User: The target is ribonuclease III from Lactobacillales: MKEGQKRKGMESMDSQFLEKLQENFNIVFHDVSLLDQAFTHSSYVNEHRQLQLSDNERLEFLGDAVLELLVSRFLYSQYPDVPEGTLTKLRAAIVKEDSLAAFARECHFDRYIALGKGEERSGGRERVALLCDLFESFLGALYLDQGLEKSEAFLKQVVYPKVLSGAFFT
The starting design is an 82-residue minibinder: ELSEEERRRRREERARIQAEFEEKEEELAEEFEEAMRRIIEIEREGGDAEEKRRRMREIKEEWLRRVDEVFRDFARRMREAQ

This is the structural model for those sequences.
């Protein structure tokens, strides 16, 4: 069974992944090239320089900003009686590297990122930092494609239920 | 215990604070979009990549500080109107 690996490039995104995004999250990208870019690691670009691909680093940067805004809005409106210092610590725990990597795995995003052969062999598909970046790059792509409201709807499905369950409180 | 009139007055005050906060949230959303436009413009400029990243981080951090300020004020006022 050919799982967790896919070809990257302008001509294809795994149709199974597109179906999963629709079925699980009600997301259909208007510009699939943004999704392709979000799932293209720099190691893949380095091994395929003749294709002139863009890696996901710029989308990661945007996704980090989107995530910080939406989680802050959620926490302060959801927990008005909680001290501000406690909310700051809670936000940090939610957006911490290992937390975002776990969310990426729960969404099965690790299956679809394009990695260079060296990165794949060294365990990149399981690497916490890489998966954290992947979650953020997806969110950045979603924001550019469909705006802040759709980005928030995604977090309401994936992230906020875990917060409401008390998983991040200490 | 609080009278029914006092409980109603506190509910009305909290509702007012909430409405003011929602207006502030709309302002923050507009500022976010402007901050993102500025960041994208910097990305497109020629020049040193490290300096561009520094400028983009500064915009993001400044905006986050403003978000925290608005939300802290809301949380404080809601606690005081409990």
């Amino acid at each position: 069974m050919k799982e967790g690996q896919k070809r990257k490039g302008m001509e294809s995104m795994d149709s199974q992944f597109l179906e999963k995004l629709q079925e699980n999250f009600n997301i259909v990208f208007h510009d699939v090239s943004l999704l392709d870019q979000a799932f293209t690691h720099s190691s893949y670009v380095n091994e395929h320089r003749q294709l002139q691909l863009s890696d996901n680093e710029r989308l990661e940067f945007l996704g980090d900003a989107v995530l910080e805004l939406l989680v802050s809005r959620f926490l302060y409106s959801q927990y008005p009686d909680v001290p501000e210092g406690t909310l700051t610590k809670l936000r940090a725990a939610i957006v911490k590297e290992d937390s975002l990597a776990a969310f990426a795995r729960e969404c099965h995003f690790d299956r679809y990122i394009a990695l260079g052969k060296g990165e794949e062999r060294s365990g990149g598909r399981e690497r916490v930092a890489l998966l954290c970046d992947l979650f953020e790059s997806f969110l950045g792509a979603l924001y550019l494609d469909q705006g802040l409201e759709k980005s928030e709807a995604f977090l309401k499905q994936v992230v906020y239920p875990k917060v409401l369950s008390g998983a991040f409180f200490t | 215990e609080l009278s029914e009139e006092e409980r109603r007055r506190r509910r009305e005050e909290r509702a007012r604070i909430q409405a003011e906060f929602e207006e502030k949230e709309e302002e923050l959303a507009e500022e976010f979009e402007e901050a993102m436009r500025r960041i994208i413009e910097i990305e497109r400029e020629g020049g040193d990549a490290e300096e561009k990243r520094r400028r983009m981080r500064e915009i993001k951090e400044e905006w986050l500080r403003r978000v925290d300020e608005v939300f802290r004020d809301f949380a404080r006022r809601m606690r005081e109107a409990q």
How does it sit?

Expert: Two binder helices lie against a mostly helical site. Binder Phe32, Met36, Trp63, Val67 and Phe71 cover target Leu62, Ala65, Val66, Leu69 and Tyr76, while salt bridges reach target Arg58, Asp64, Arg73, Glu84 and Arg91. All structures and binding effects here are computed, not measured.

User: Binder Lys60, in helix 2, pairs with target Asp64 and rests on Ala65. Does K60M leave affinity intact?

Expert: No, predicted affinity drops, so the start remains the parent sequence. No reliable pose emerges. Methionine is uncharged, and this design may depend on having a positive partner for Asp64.

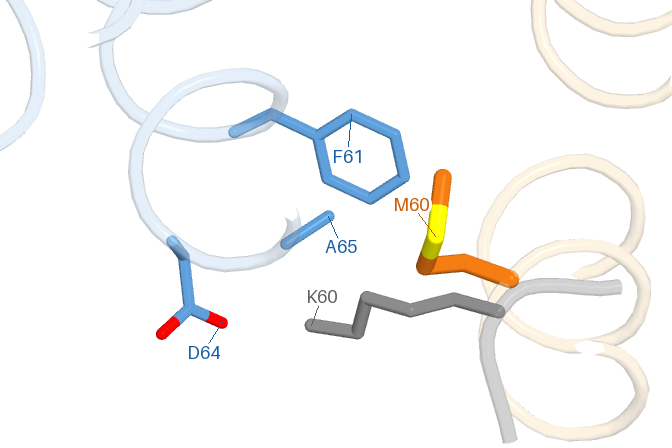
K60M near target Phe61, Asp64 and Ala65, with the old side chain gray, the new one orange and target residues blue. Throughout, dashed lines are the polar contacts of just the one model drawn; the discussion ignores those that don't recur across predictions.

User: Binder Glu43, in helix 1, forms a salt bridge with target Arg58. Does E43I reduce affinity?

Expert: No, predicted affinity seems steady, and the parent sequence stays. Isoleucine still lies against Arg58, so nonpolar contact may substitute for the charge pair.

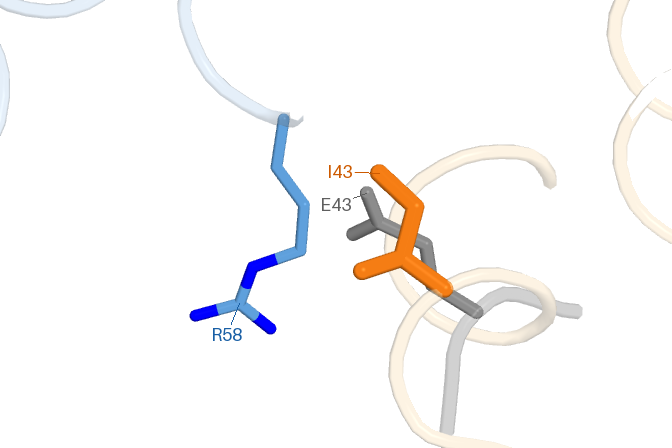
E43I beside target Arg58.

User: In helix 1, binder Ala29 has no stable contact, while Phe32 covers target Ala65, Val66 and Tyr143. Your call on A29V+F32L: keep, cut or indifferent?

Expert: Keep; modelled binding improves, making this the parent sequence. Val29 grazes target Leu69, Tyr143 and Leu148, and Leu32 meets Leu62. Two medium side chains may fit this nonpolar patch better, though neither mutation can take sole credit.

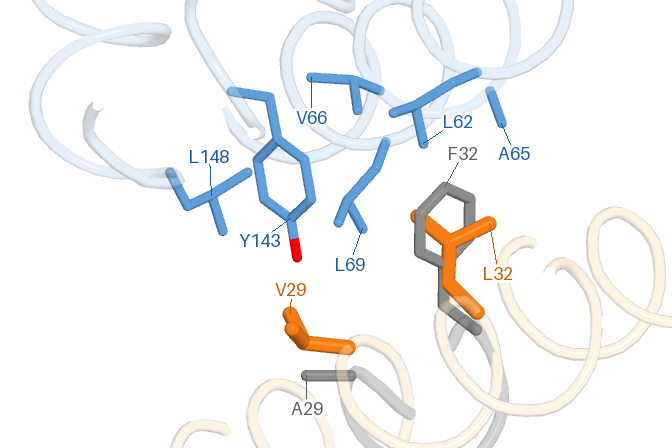
A29V+F32L near target Leu62, Leu69, Tyr143 and Leu148, with the old binder overlaid on the new pose.

User: Binder Glu25 pairs with target Arg73, and Val29 skims that patch. How does E25D+V29F change binding?

Expert: It erodes predicted binding and is dropped. Asp25 keeps the bridge, and Phe29 reaches target Arg73, Leu148 and Glu149, but binder Phe71 loses Arg73 and Ala75 loses Tyr76. The added ring may crowd helix 2.

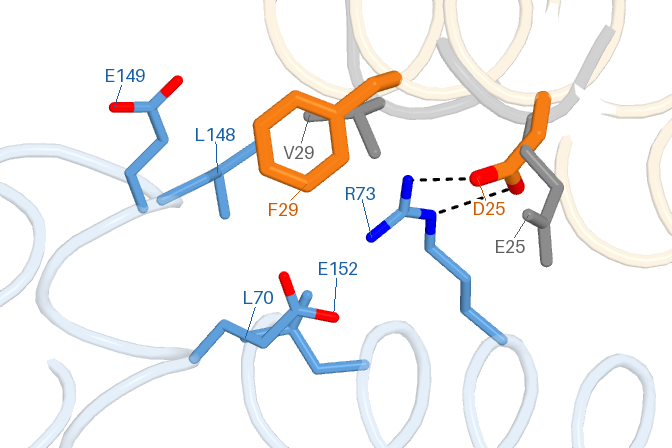
E25D+V29F near target Arg73, Leu148 and Glu149, with the old binder overlaid on the new pose.

User: Binder Phe21 in helix 1 and Glu50 in helix 2 make no lasting target contact. Does F21M+E50G bind less well than the parent sequence?

Expert: No, about as well in the prediction, and it is not adopted. Neither replacement engages the target, which probably explains the tie.

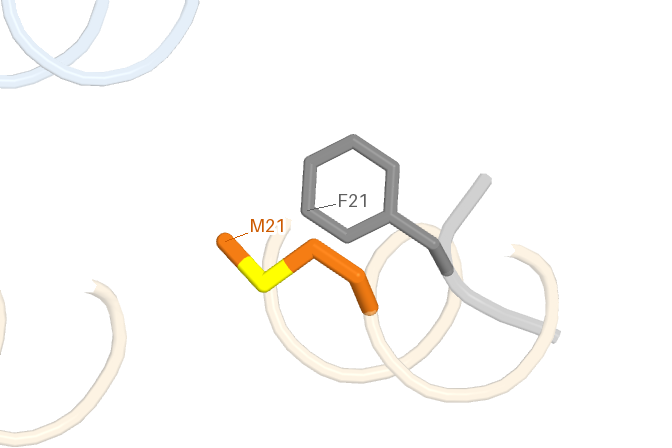
F21M, with no target residue close enough to draw.

User: Binder Val29 lightly touches target Leu69, Tyr143 and Leu148. Does V29D preserve affinity?

Expert: No, computed affinity falls, so valine stays. Asp29 pairs with target Arg73 and touches Leu148, but the cost of placing a carboxylate beside nonpolar residues probably outweighs the new bridge.

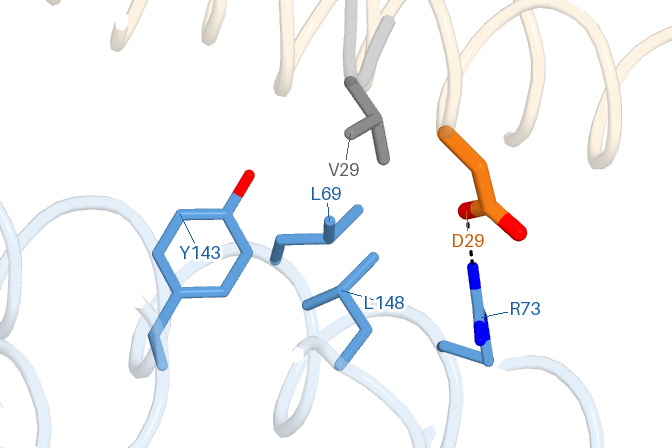
V29D among target Leu69, Arg73, Tyr143 and Leu148.

User: Binder Leu64, in helix 2, leans on target Glu68. Does L64K reduce affinity?

Expert: No, predicted affinity seems to increase, and this becomes the parent sequence. Lys64 keeps that contact and adds a salt bridge to target Asp64. A positive charge likely suits this acidic spot, even though binder Asp68 now sits near target Glu68.

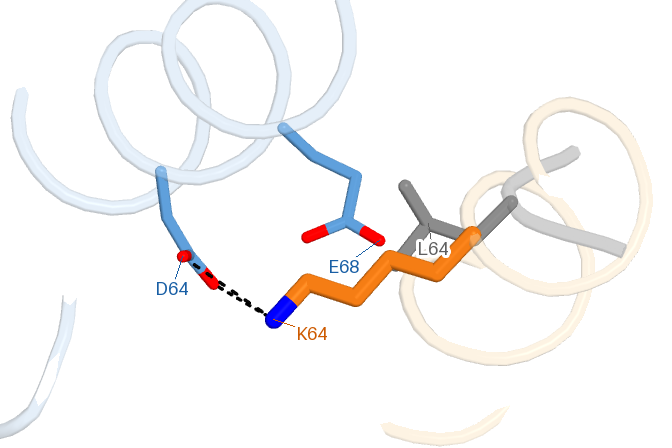
L64K beside target Asp64 and Glu68.

User: Binder Arg72, in helix 2, pairs with target Glu84. Keep or cut R72P?

Expert: Cut; modelled binding worsens. Pro72 touches target Tyr76 and Glu84 without a salt bridge, and binder Trp63 loses Leu69. Proline also lacks the backbone hydrogen a helix needs, so distortion may contribute.

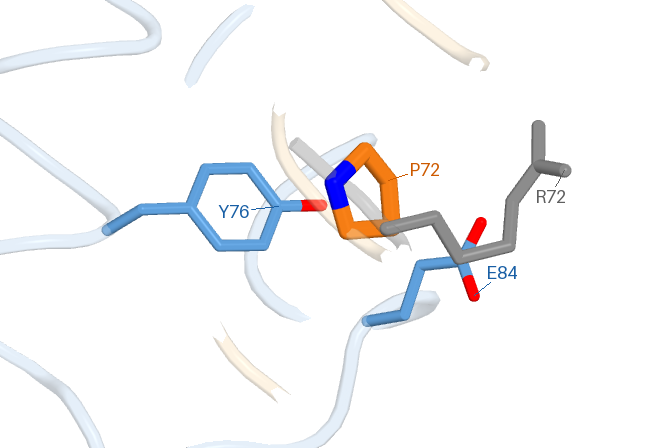
R72P near target Tyr76 and Glu84.

User: Binder Ile40 touches target Arg58, while Lys64 contacts Asp64 and Glu68. Briefly, what does I40L+K64R do?

Expert: It leaves predicted binding about as is, so the parent sequence stands. Leu40 still touches Arg58, Arg64 bridges to Glu68 instead of Asp64, and binder Arg79 replaces Arg72 as the partner of target Glu84. These look like even trades.

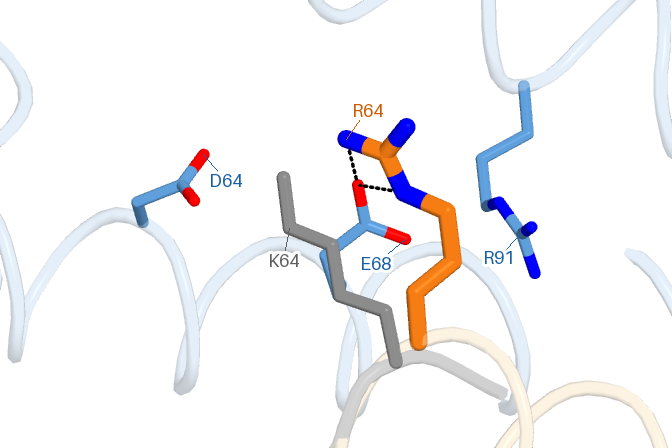
K64R near target Asp64, Glu68 and Arg91.

User: Binder Glu33 brushes target Tyr143, and Lys60 lies on Phe61 while pairing with Asp64. Does E33D+K60G bind less well?

Expert: No, just about as well by prediction, and it is not carried forward. Asp33 hydrogen-bonds to Tyr143, Gly60 hardly reaches Phe61, and binder Arg53 gains a bridge to target Glu57. Those gains, or Lys64 now being available to target Asp64, may explain why losing Lys60 costs less than in the first round.

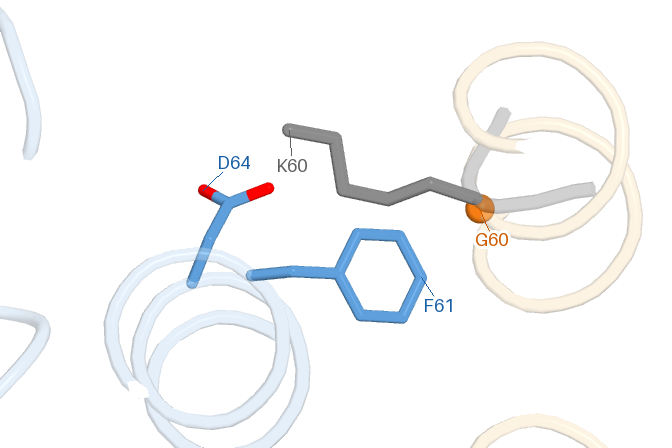
K60G near target Phe61 and Asp64.

User: Binder Leu28, in helix 1, just reaches target Leu69. Does affinity survive L28W?

Expert: No, predicted affinity drops sharply, and leucine stays. Trp28 sits against Leu69, while binder Glu43 loses its bridge to target Arg58. The bulky ring may disturb how the helices seat, though the contacts hardly explain so large a loss.

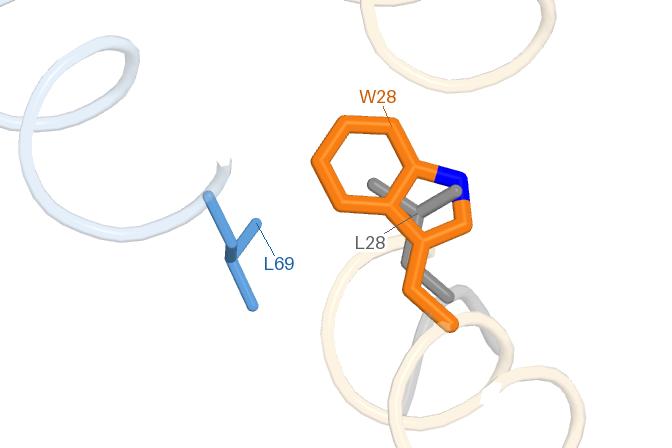
L28W beside target Leu69.

User: In helix 2, binder Phe71 spans target Leu69, Ser72, Arg73 and Tyr76, and Ala75 touches Tyr76. Does F71S+A75S reduce affinity?

Expert: Yes, modelled affinity seems to decrease greatly, so both are discarded. The pose shifts, and the serines contact only Tyr76. Losing the broad aromatic surface is the likely cause, but this round cannot separate the mutations.

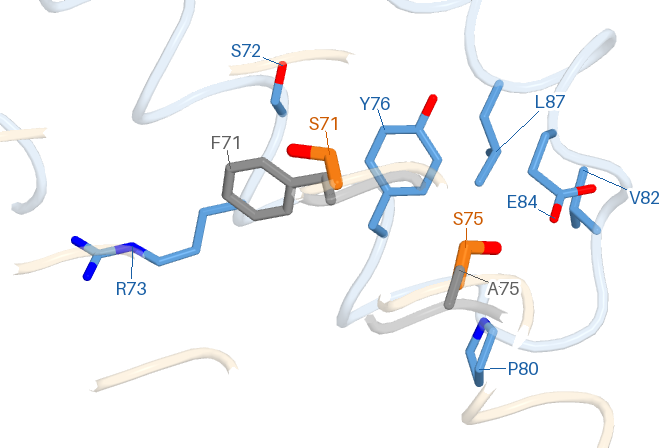
F71S+A75S near target Ser72, Arg73, Tyr76 and Glu84.

User: Binder Trp63, in helix 2, touches target Ala65 and Leu69 and hydrogen-bonds to the Ala65 backbone. What is your call on W63F?

Expert: Keep; predicted binding improves, giving a new parent sequence. Phe63 retains only the packing against Ala65, but binder Leu28 settles on target Leu69, Leu32 on Tyr143 and Arg53 on Glu57. The smaller ring may let its neighbours close in.

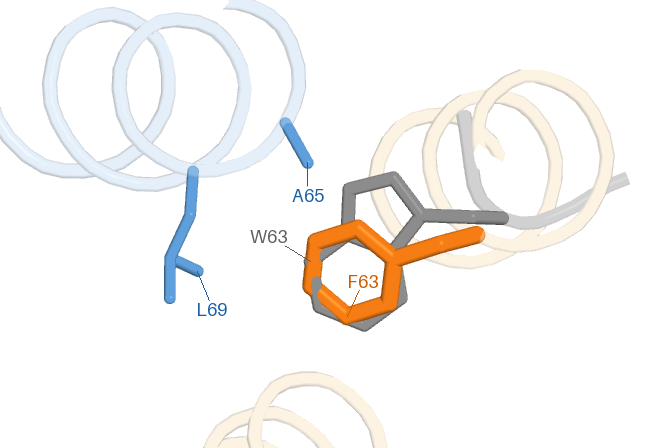
W63F near target Ala65 and Leu69.

User: Binder Glu25 and Glu43 pair with target Arg73 and Arg58, respectively. How does E25D+E43D change binding?

Expert: It boosts computed binding, and both join the parent sequence. The shorter acids keep the same bridges, so the contacts do not explain the gain. It does suggest that V29F caused the earlier loss with E25D+V29F.

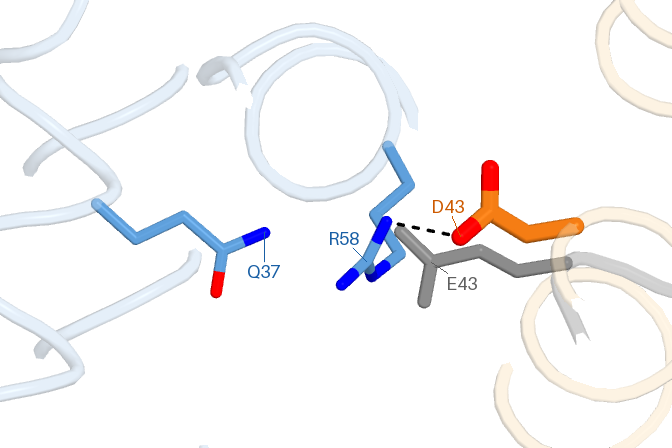
E43D near target Gln37 and Arg58.

User: Binder Asp43 pairs with target Arg58, and Phe71 still spans Leu69, Ser72, Arg73 and Tyr76. Does D43S+F71Y bind less well?

Expert: No, predicted binding is about equal, and the parent sequence is unchanged. Ser43 hydrogen-bonds to Arg58, Tyr71 keeps all but Leu69, and binder Ile39 and Ile40 gain target Leu62. Retaining a ring at 71 probably preserves most of the fit.

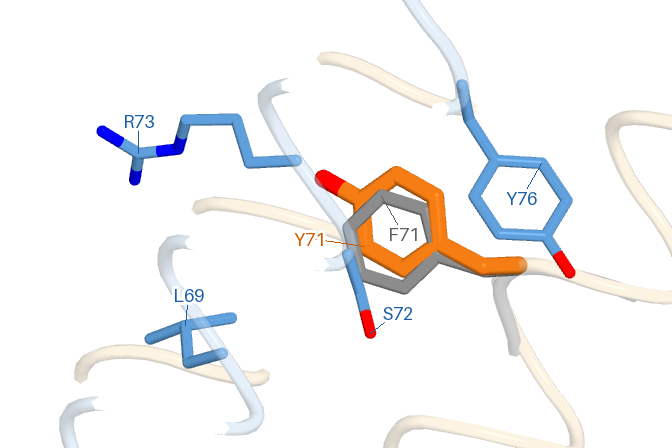
F71Y among target Leu69, Ser72, Arg73 and Tyr76.

User: In helix 2, binder Asp73 has no regular contact, while Arg79 touches target Pro83 and pairs with Glu84. Does D73E+R79Q leave affinity intact?

Expert: Predicted affinity actually increases, so both are kept. Glu73 still makes no stable contact, and Gln79 skims the target loop from Pro80 to Pro83. Binder Arg72 regains its bridge to Glu84, and Phe21 reaches Tyr76 as Ala75 leaves it. Ending competition between the arginines may help, though neither mutation appears alone.

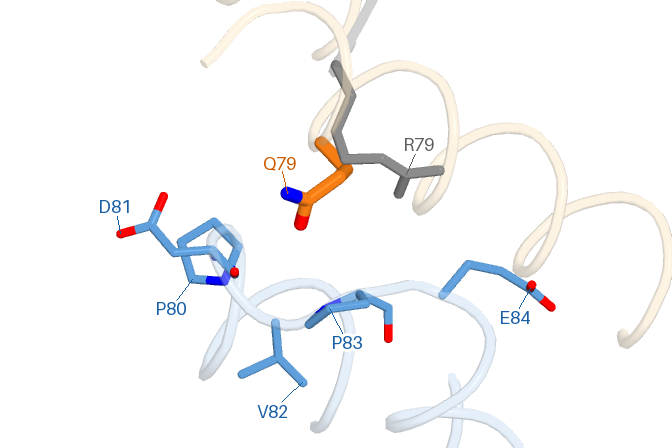
R79Q beside target Pro80, Asp81, Val82, Pro83 and Glu84.

User: Which design comes out best, and what does this target want?

Expert: The best carries E25D+A29V+F32L+E43D+W63F+L64K+D73E+R79Q. It is predicted to bind far better than the start, with a confidently modelled interface.

Its sequence is: ELSEEERRRRREERARIQAEFEEKDEELVEELEEAMRRIIEIDREGGDAEEKRRRMREIKEEFKRRVDEVFREFARRMQEAQ

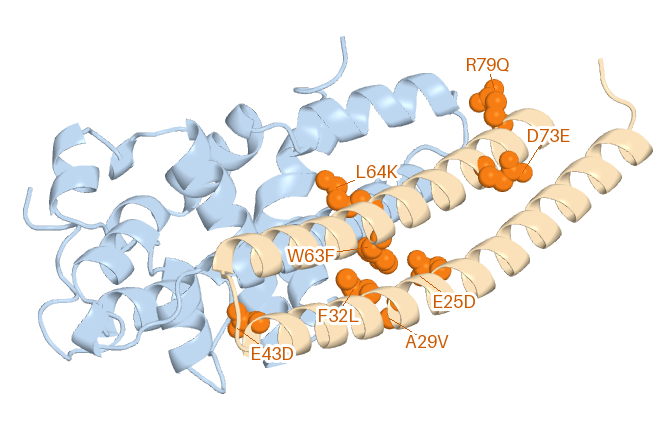
The final complex, with the target pale blue, the binder pale orange and side chains that differ from the start as orange spheres.

The predictions favor a closely fitted nonpolar core: binder Leu28, Val29, Leu32, Met36, Phe63 and Val67 over target Leu62, Ala65, Val66, Leu69, Tyr143 and Leu148. An aromatic ring at binder 71 suits target Ser72, Arg73 and Tyr76.

Around that core, they favor positive side chains at binder 60 and 64 facing target Asp64 and Glu68, arginine at 72 for Glu84, and aspartates at 25 and 43 for Arg73 and Arg58, although 43 tolerates neutral replacements.

They disfavor tryptophan at 28, aspartate and probably phenylalanine at 29, proline at 72, serines at 71 and 75 together, and leaving target Asp64 without a positive neighbour.